A nanobody against a Nif11 domain-containing protein, followed step by step along its interface

The target is a Nif11 domain-containing protein from Synechococcales.

Target sequence: MASDQFYLFAALASFSTEIQEKLRRVQTPEAILEIAAQHGYEITLEQLSYYADRLNGEHWIWVNKGEAWRKRFFAKERQLDLQSA
Starting nanobody, numbered sequentially from its first residue: QVQLQESGGGLVQAGGSLKLSCTASGLTSSIIMMGWFRQIARKKREFVASIATSDGRTNYLDSVKGRFIISRDDAKNTLYLQMNSLKPEDTAVYYCAATSVSRPYDLRDMKDYWGQGTQVTVSS

Structure prediction before any mutation:
Amino acid sequence: MASDQFYLFAALASFSTEIQEKLRRVQTPEAILEIAAQHGYEITLEQLSYYADRLNGEHWIWVNKGEAWRKRFFAKERQLDLQSA
Amino acid sequence: QVQLQESGGGLVQAGGSLKLSCTASGLTSSIIMMGWFRQIARKKREFVASIATSDGRTNYLDSVKGRFIISRDDAKNTLYLQMNSLKPEDTAVYYCAATSVSRPYDLRDMKDYWGQGTQVTVSS
């Protein structure tokens, strides 16, 4: 079911320290899509959100933040919380 | 399940060229991406280049873009790195790497495999 492009981007992210550094600095899920697109991979927010709890590298910004933070990062109400911080 | 063997390293003068090879064996149909890394003495292993097996898309470390070309011969299960305009700072042990997943794809089954490395030395 998973797109080959998502798997390929996840593999590239596990390889590339440059991409890992970019990923650690993202503020939105859309920024991750942009990084993927810059490297030739077209991935969707649905894919990223769906697989997020199965990604365990520290370069994924939500991995050390807990489930509640991860769900807020992918939800539309995320912007309200980030704006007030 | 996947074995990787590099070759083609050696000593070369600055400005010269060298072509590395990496032959994959074992369960090679599961490989989705191959790439090259390098280990400069006393530093962390650094990504150099990658190529996707399904469509041939490439990615490069910025400092090697325009100088290095990654390619793959699907029939021979062989990965190449053409290194041009070599500089002394390119001196490193170069490692071949591959990422595999089961079919159908499952993120939990993704595994990385590494070769033993080949030395490239660029003299001034």
């Amino acid at each position: 079911m998973a797109s080959d492009q998502f798997y390929l981007f996840a593999a590239l992210a596990s390889f590339s320290t440059e991409i890992q550094e970019k990923l650690r600095r993202v503020q939105t899920p859309e920024a991750i899509l942009e990084i993927a697109a810059q490297h030739g991979y077209e991935i969707t927010l649905e894919q990223l959100s769906y697989y997020a709890d199965r990604l365990n590298g520290e370069h994924w910004i939500w991995v050390n933040k807990g489930e509640a933070w991860r769900k807020r990062f992918f939800a539309k109400e995320r912007q309200l919380d980030l704006q007030s911080a | 399940q996947v074995q990787l063997q590099e070759s083609g390293g050696g000593l070369v003068q600055a400005g010269g060229s060298l072509k590395l090879s990496c032959t994959a064996s074992g369960l090679t149909s599961s490989i989705i991406m191959m790439g090259w890394f390098r280990q400069i003495a006393r530093k962390k292993r650094e990504f150099v280049a990658s190529i996707a097996t399904s469509d041939g898309r490439t990615n490069y470390l910025d400092s090697v873009k325009g100088r290095f070309i990654i390619s793959r011969d699907d029939a021979k299960n062989t990965l190449y790195l053409q290194m041009n305009s070599l500089k002394p700072e390119d001196t490193a042990v170069y490692y071949c790497a591959a990422t595999s997943v089961s079919r159908p794809y499952d993120l939990r089954d993704m595994k990385d495999y590494w070769g033993q490395g080949t030395q490239v030395t660029v003299s001034s």

Every structure and every outcome described here comes from computation, and none of it has been measured in the laboratory.

The first step makes three replacements in the starting nanobody: A52M and R57Y in CDR2, and A97L in CDR3. In this model, the trio appears to leave the binder worse at binding the target, so the start remains the running best. In the start, A52 packs against target L8, A97 lies against target F15, and R57 hydrogen-bonds to target Q5 and to the backbone of G40. With the replacements, the model finds no docking it can trust. Perhaps the larger side chains at 52 and 97 crowd the surface, but the three changes are not separated.

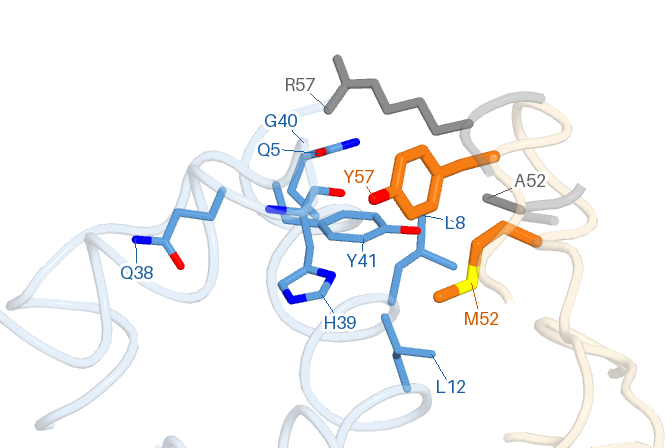
R57Y and A52M near target residues L8, G40 and Y41, with the old side chains in gray, the new ones in orange and the target's residues in blue. Only one of the repeated predictions is pictured each time, with dashes for its possible hydrogen bonds; only those that persist from model to model count as bonds in the text.

Next, again from the start, come I32V in CDR1, R57I in CDR2, and S102K and D112V in CDR3. The four-replacement variant shows unchanged predicted binding, and nothing is carried forward. V32 keeps I32's contact with target Y7 but loses the one with A11. I57 gives up the arginine's hydrogen bonds and rests on target Y41 instead. V112 settles on F15, where D112 made only light contact, and residue 102 has no steady target contact either way. The new nonpolar contacts may roughly pay for the lost polar ones.

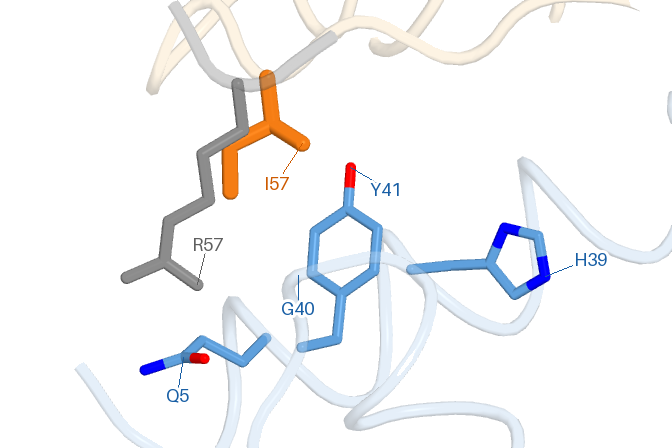
R57I near target residues Q5, G40 and Y41.

The third step tries I32V in CDR1, N59T in CDR2 and Y105L in CDR3. The predicted interaction between the target and this variant is unaffected, and the start stays the running best. V32 now only grazes target L8. N59 had packed on target H39 and hydrogen-bonded to its backbone, while T59 makes just light contact with L12, H39 and Y41. L105 still packs on Y7, as Y105 did. The contacts don't explain why so much loosening costs nothing.

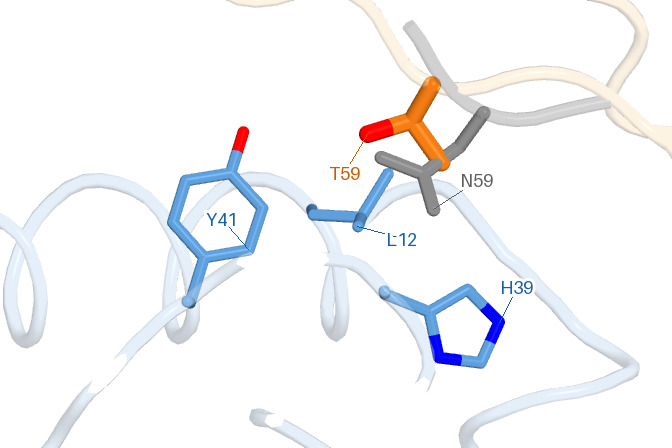
N59T near target residues L12, H39 and Y41.

Now the start receives A52S and R57I in CDR2, with M110K in CDR3. The model suggests that this set leaves affinity for the target where it was, so none of it is kept. S52 still packs on target L8, and I57 again trades its hydrogen bonds for packing on Y41. M110 had sat on A10 and A11, whereas K110 only skims S14. Elsewhere, L107 picks up A10 but drops F6, and A97 loses F15. Gains and losses seem to cancel.

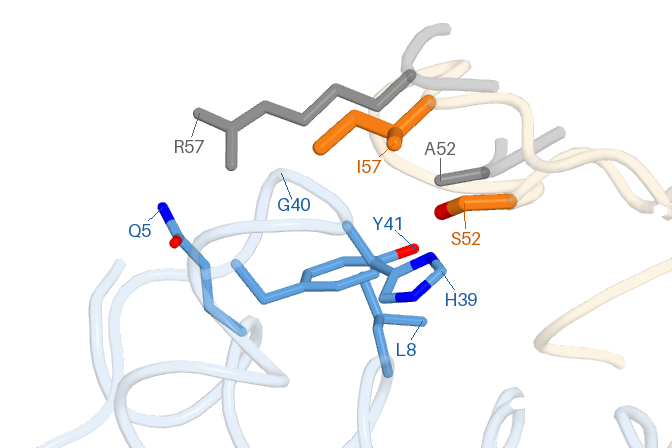
R57I and A52S near target residues Q5, L8, G40 and Y41.

The fifth step keeps R57I and M110K from that set, but pairs them with M33I in CDR1. In silico, the three together should raise affinity for the target, and all three are carried forward into a new running best. I33 holds on to target L12 and F15 while letting go of L8 and A11. I57 lies on Y41, and K110 now packs on S14. N59 gains a hydrogen bond to H39, Y105 gains one to D4, and the backbone of F47 gains one to T17. These added polar contacts may account for the gain, though no single replacement can claim it.

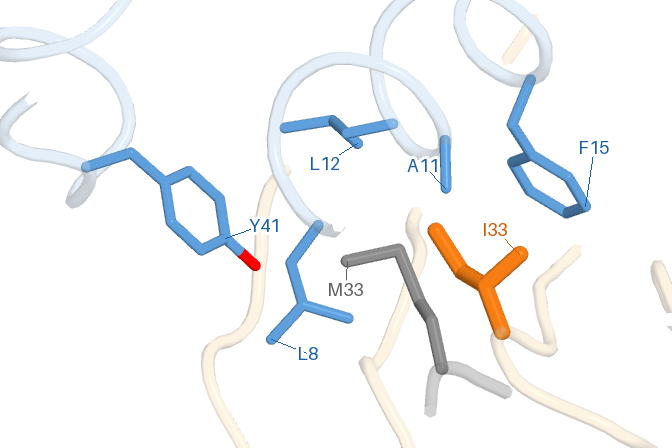
M33I near target residues L8, A11, L12 and F15.

From this new running best, the next step makes T28I and I32L in CDR1 and Y105G in CDR3. With this set, the association of the binder with the target seems, by prediction, to deteriorate, and the running best stands. Residue 28 has no steady target contact before or after. L32 packs on A11, where I32 only grazed Y7 and A11. Y105 had packed on D4 and Y7 and hydrogen-bonded to D4, while G105 offers only a backbone hydrogen bond to R54. F47's backbone bond to T17 also disappears, which may be part of the cost.

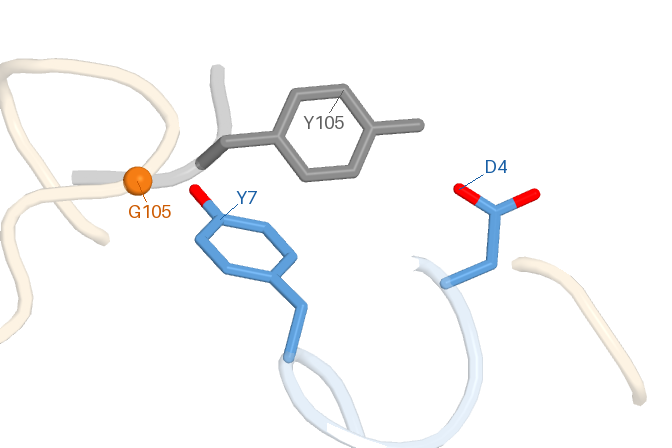
Y105G near target residues D4 and Y7.

Step seven combines N59L in CDR2 with P104L and L107H in CDR3. In this model, the combination appears to leave the binder far worse at binding the target, so it is dropped. N59 had been packing on target L12 and H39 and hydrogen-bonding to H39, backbone included. P104 lightly touched Y7, and L107 packed on Y7, A10 and A11. The variant has no reliable docked arrangement. A leucine side chain cannot form the hydrogen bonds that N59 makes, which may contribute.

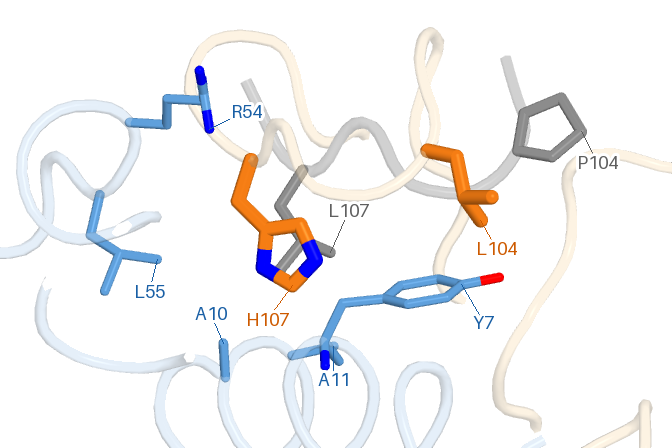
L107H and P104L near target residues Y7, A10, A11 and L55.

The eighth step brings back I32L and Y105G, this time with T99L in CDR3 and without T28I. The variant shows better predicted binding, and its three replacements join the running best. L32 packs on target Y7 and L8. L99 packs on F15, which T99 only brushed, and G105 makes a backbone hydrogen bond to Y7. Nearby, D55 gains a hydrogen bond to Y41 and I57 reaches G40, while N59 loses L12. A nonpolar leucine probably suits aromatic F15 better than threonine does, although the step does not isolate it.

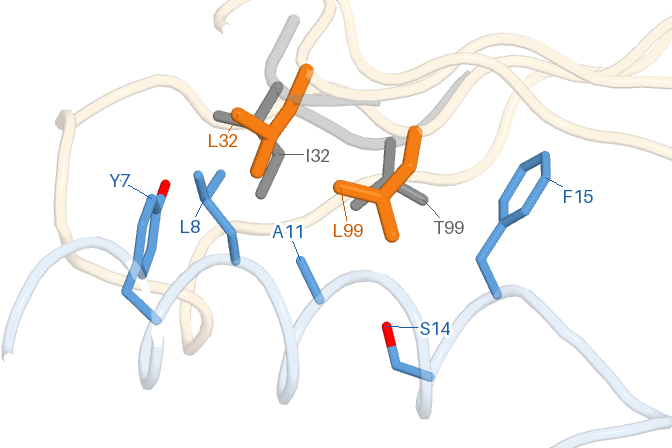
I32L and T99L near target residues Y7, L8, A11 and F15.

Step nine puts D55N in CDR2 and L99Q and G105V in CDR3. The interaction between the target and this variant suffers badly in the prediction, and the running best is unchanged. N55 only grazes L8 and Y41, without D55's hydrogen bond to Y41. Q99 keeps F15, and even adds A11 and a hydrogen bond to S14. V105 packs on Y7 but loses the backbone bond there. S50 and A97 both come away from F15, and that loss of nonpolar contact may outweigh the gains.

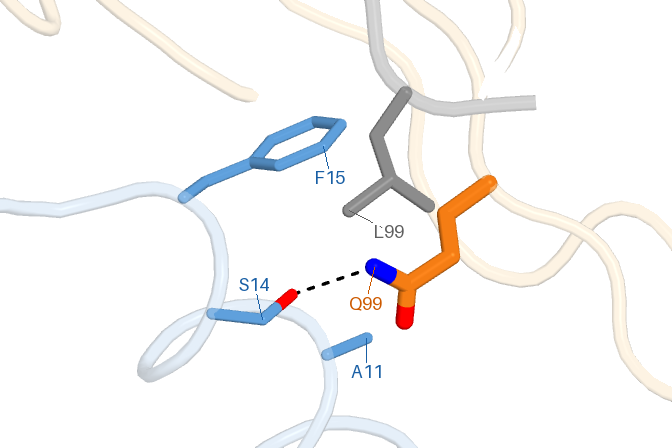
L99Q near target residues A11, S14 and F15.

The next set is G35E in CDR1, I57T in CDR2 and L107F in CDR3. The model suggests that it leaves affinity for the target far lower than before, so the running best holds. G35 sits lightly against target F15, I57 packs on G40 and Y41, and L107 packs on Y7, A10 and A11. None of this can be traced in the variant, whose placement on the target is unclear. A charged glutamate beside aromatic F15 is one plausible problem.

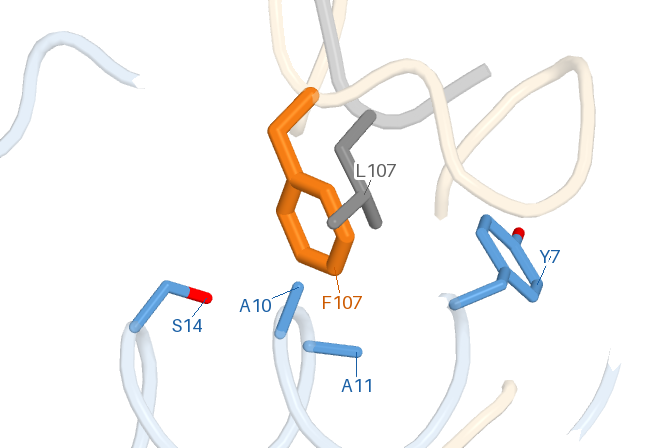
L107F near target residues Y7, A10, A11 and S14, with the variant laid onto the earlier design's pose.

Now L32V in CDR1, A52L in CDR2 and L107H in CDR3 go in together. In silico, this set should lower affinity for the target by a large margin, and it goes no further. L32 had packed on target Y7 and L8, A52 had grazed Y41, and L107 had covered Y7, A10 and A11. The model no longer places the binder with confidence. Histidine is more polar than leucine, so it may be a poor match for the two alanines, but the other two changes could matter as well.

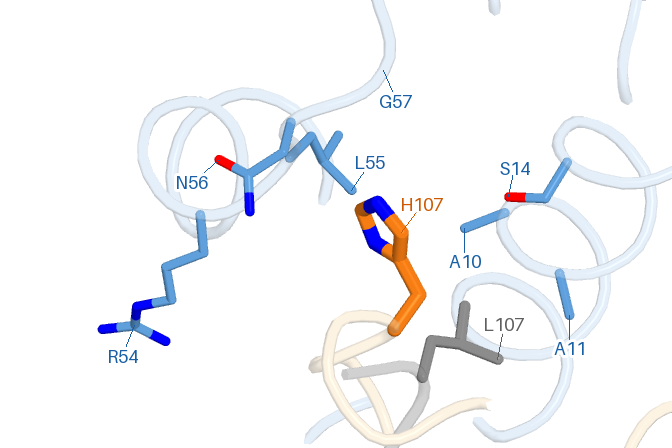
L107H near target residues A10, A11, S14 and L55.

Step twelve tests G35M in CDR1, S50Y in CDR2 and L107F in CDR3. With these, the association of the binder with the target seems, in the model, to deteriorate sharply, and the running best stays put. G35 lightly touches target F15, S50 packs on it, and L107 packs on Y7, A10 and A11. The variant yields no dependable interface. Both M35 and Y50 are much bulkier than what they replace, so crowding around F15 is a reasonable guess.

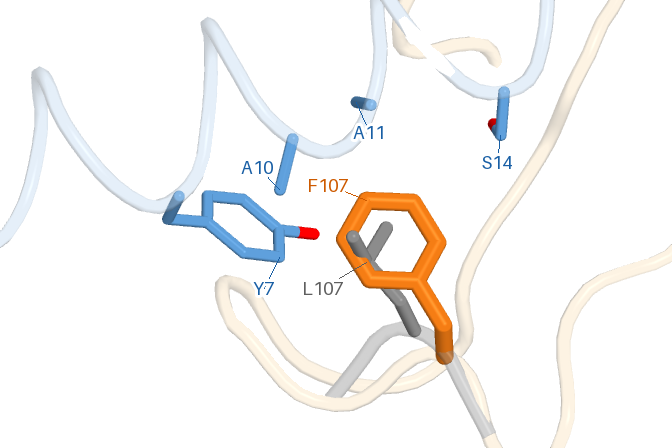
L107F near target residues Y7, A10, A11 and S14, with the variant laid onto the earlier design's pose.

The following step makes L32I in CDR1, D55N in CDR2 and G105Y in CDR3. In this model, the trio appears to leave the binder far worse at binding the target, and the running best is kept. I32 packs on Y7 and A11 rather than Y7 and L8. Y105 regains a hydrogen bond to D4 and packs on Y7. N55, though, only grazes L8, and D55's hydrogen bond to Y41 is gone. The backbone bonds from F47 to T17 and from D62 to E18 vanish too. Lost hydrogen bonding may explain part of the drop.

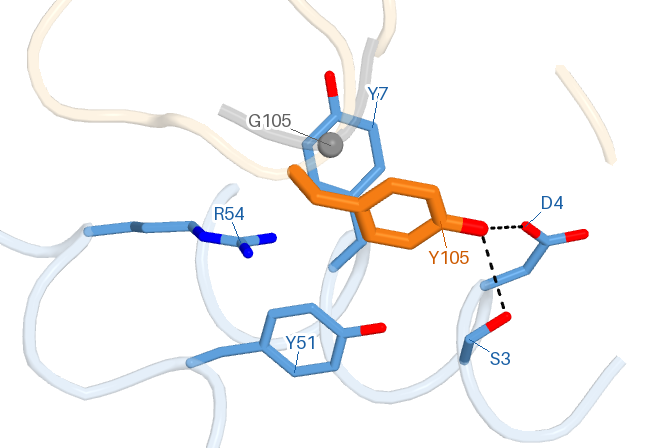
G105Y near target residues D4, Y7 and R54, with the old binder laid onto the new pose.

Next come L32I in CDR1, N59R in CDR2 and A98D in CDR3. The variant shows much poorer predicted binding, so nothing changes in the running best. L32 had packed on target Y7 and L8, N59 had packed on H39 and hydrogen-bonded to it, and A98 had brushed F15. With the new residues, the docking becomes too uncertain to read. Arginine is much larger than asparagine and carries a charge, so it may not fit the same place beside H39.

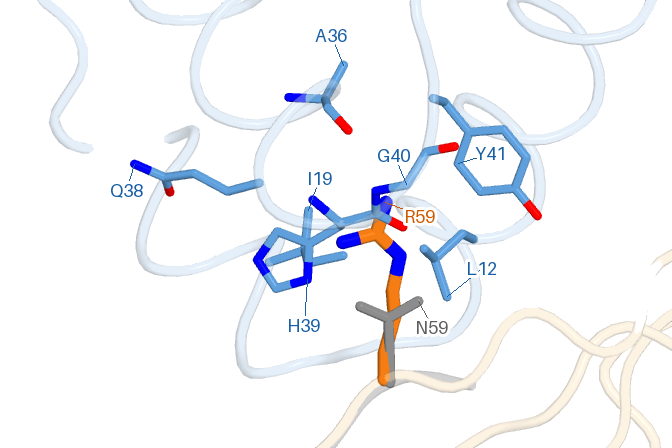
N59R near target residues L12, H39, G40 and Y41, with the variant laid onto the earlier design's pose.

Step fifteen changes I33F in CDR1, S50N in CDR2 and L99S in CDR3. The predicted interaction between the target and this variant suffers heavily, and the running best remains. All three original residues pack on target F15, and I33 also reaches A11 and L12. The model offers no trustworthy pose for the replacements. S99 is smaller and more polar than leucine, so it probably gives F15 less to rest on, though the other two changes touch the same residue.

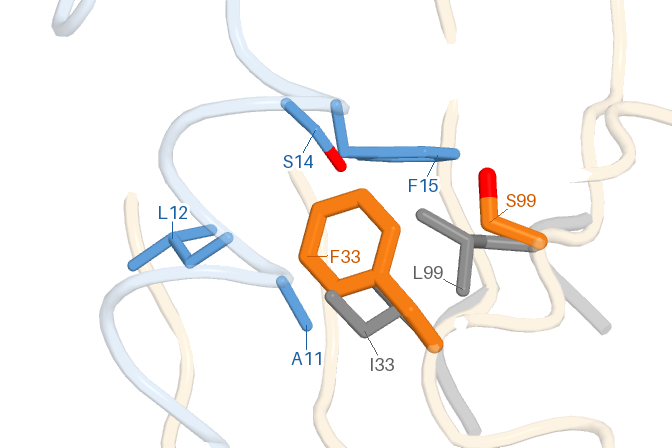
I33F and L99S near target residues A11, L12, S14 and F15, with the variant laid onto the earlier design's pose.

The next three replacements all fall in CDR3: G105E, L107I and K110R. The model suggests that they leave affinity for the target much lower than before, and they are set aside. E105 packs on Y7 but lacks G105's backbone bond to it. I107 keeps A10 and A11, and swaps Y7 for L55. R110 hydrogen-bonds to S14, where K110 packed. Away from the changes, F47 loses its backbone bond to T17 and D55 its bond to Y41. Those losses may matter, but the contacts don't fully explain so large a fall.

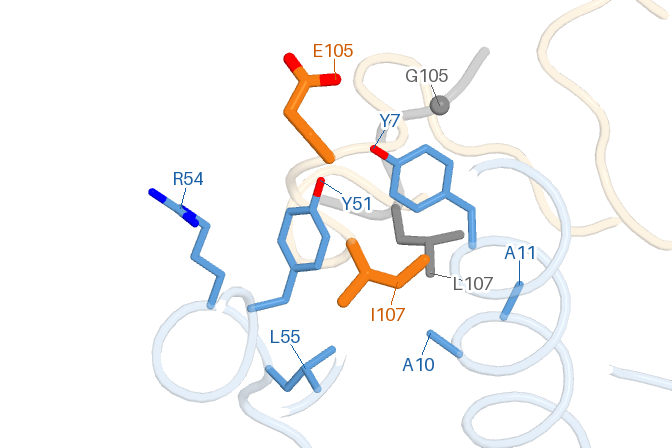
L107I and G105E near target residues Y7, A10, A11 and L55.

Step seventeen makes four replacements: A52N and S54I in CDR2, and A98Y and S102K in CDR3. In silico, they should raise affinity for the target, and all four enter the running best. Their own contacts hardly move. N52 grazes L8 as well as Y41, I54 still grazes L8, Y98 still brushes F15, and K102 has no steady target contact. The one clear change is that D55 now packs on Y41 in addition to its hydrogen bond. That is thin evidence, and the source of the gain stays open.

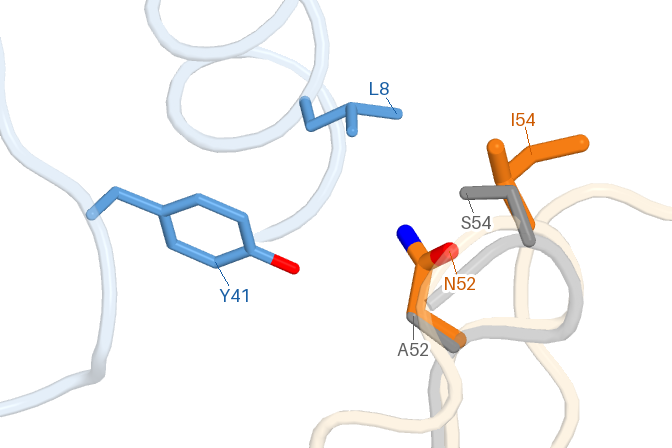
A52N and S54I near target residues L8 and Y41.

From this running best, the next step makes D55E in CDR2 and L99V and L107F in CDR3. With these, the association of the binder with the target seems, by prediction, to deteriorate greatly, and they are not kept. E55 hydrogen-bonds to Q5 instead of Y41. V99 still packs on F15. F107 keeps Y7, A10 and A11, adds L55, and gains backbone hydrogen bonds to R54 and N56. But F47 loses T17, and the binder's R108 comes close to the target's R54, where two positive charges would be expected to repel.

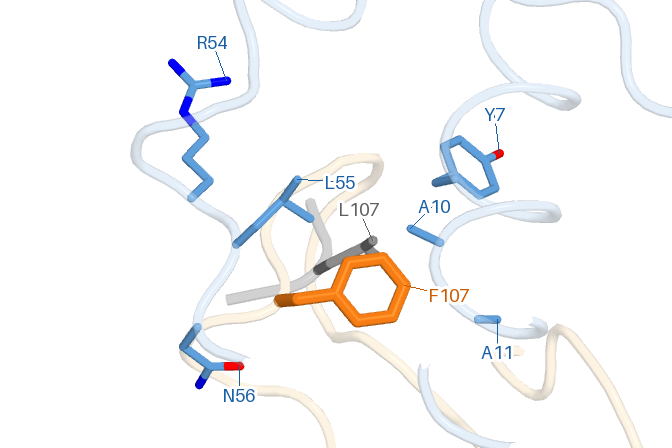
L107F near target residues Y7, A10, A11 and L55, with the old binder laid onto the new pose.

The nineteenth step makes S50T and N59H in CDR2 and L107F in CDR3. In this model, the set appears to leave the binder far worse at binding the target, so the running best is untouched. T50 still packs on F15. H59 packs on H39 and hydrogen-bonds to it, but loses the bond to its backbone. F107 again adds L55 and a backbone bond to N56. Meanwhile F47 comes away from both F15 and T17, and losing that aromatic contact may cost more than F107 gains.

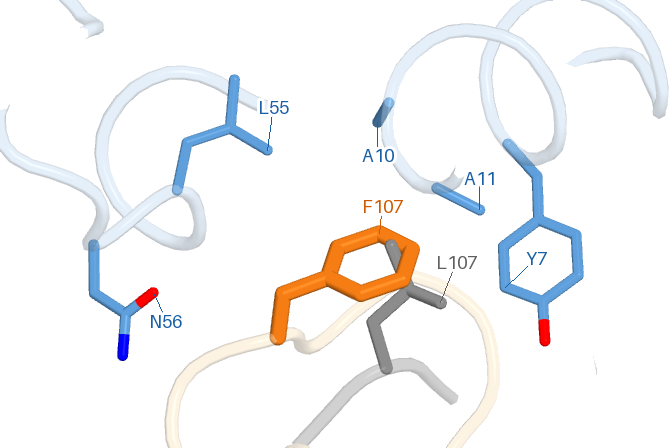
L107F near target residues Y7, A10, A11 and L55.

The overall best is therefore the design from step seventeen, predicted to bind far better than the start. It carries I32L, M33I, A52N, S54I, R57I, A98Y, T99L, S102K, Y105G and M110K.

Final sequence: QVQLQESGGGLVQAGGSLKLSCTASGLTSSILIMGWFRQIARKKREFVASINTIDGITNYLDSVKGRFIISRDDAKNTLYLQMNSLKPEDTAVYYCAYLSVKRPGDLRDKKDYWGQGTQVTVSS

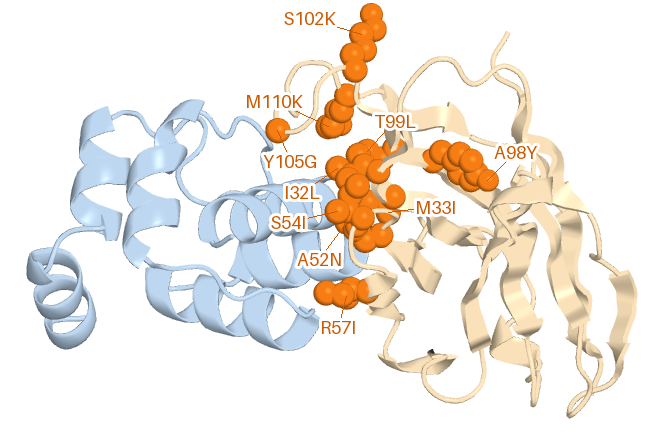
The whole final complex, with the target in pale blue, the binder in pale orange and the side chains that differ from the start as orange spheres.

So what does this target want from a binder? The predictions favor a nonpolar center with hydrogen bonds around it. Since every step changes several residues at once, each lesson about a position is a tendency.

Target F15 is the hub. I33, F37, F47, S50, A97 and L99 all pack on it, which favors nonpolar side chains at 33 and 99 and small ones at 50 and 97. Serine, glutamine and valine at 99 all appear in sets that fare far worse. G35, close by, is best left small.

L107 covers Y7, A10 and A11. Histidine, phenylalanine and isoleucine there all come with large predicted losses, even when phenylalanine adds contacts, so leucine is the safest choice. Position 32 also meets Y7 and wants a nonpolar side chain, with leucine in the best design.

At the other edge, I57 rests on G40 and Y41, while D55 hydrogen-bonds to Y41. Asparagine or glutamate at 55 loses that bond, each time in a set that falls far. N59 serves H39 with both packing and hydrogen bonds. Threonine is tolerated there in one early set, but leucine, arginine and histidine all sit in sets that fare far worse.

Glycine at 105 works through its backbone bond to Y7, though it appears in one poorer set as well as a better one. Lysine at 110 suits polar S14. The predictions advise against adding bulk or charge around F15, and against counting new contacts as progress when F47 loses its hold on T17.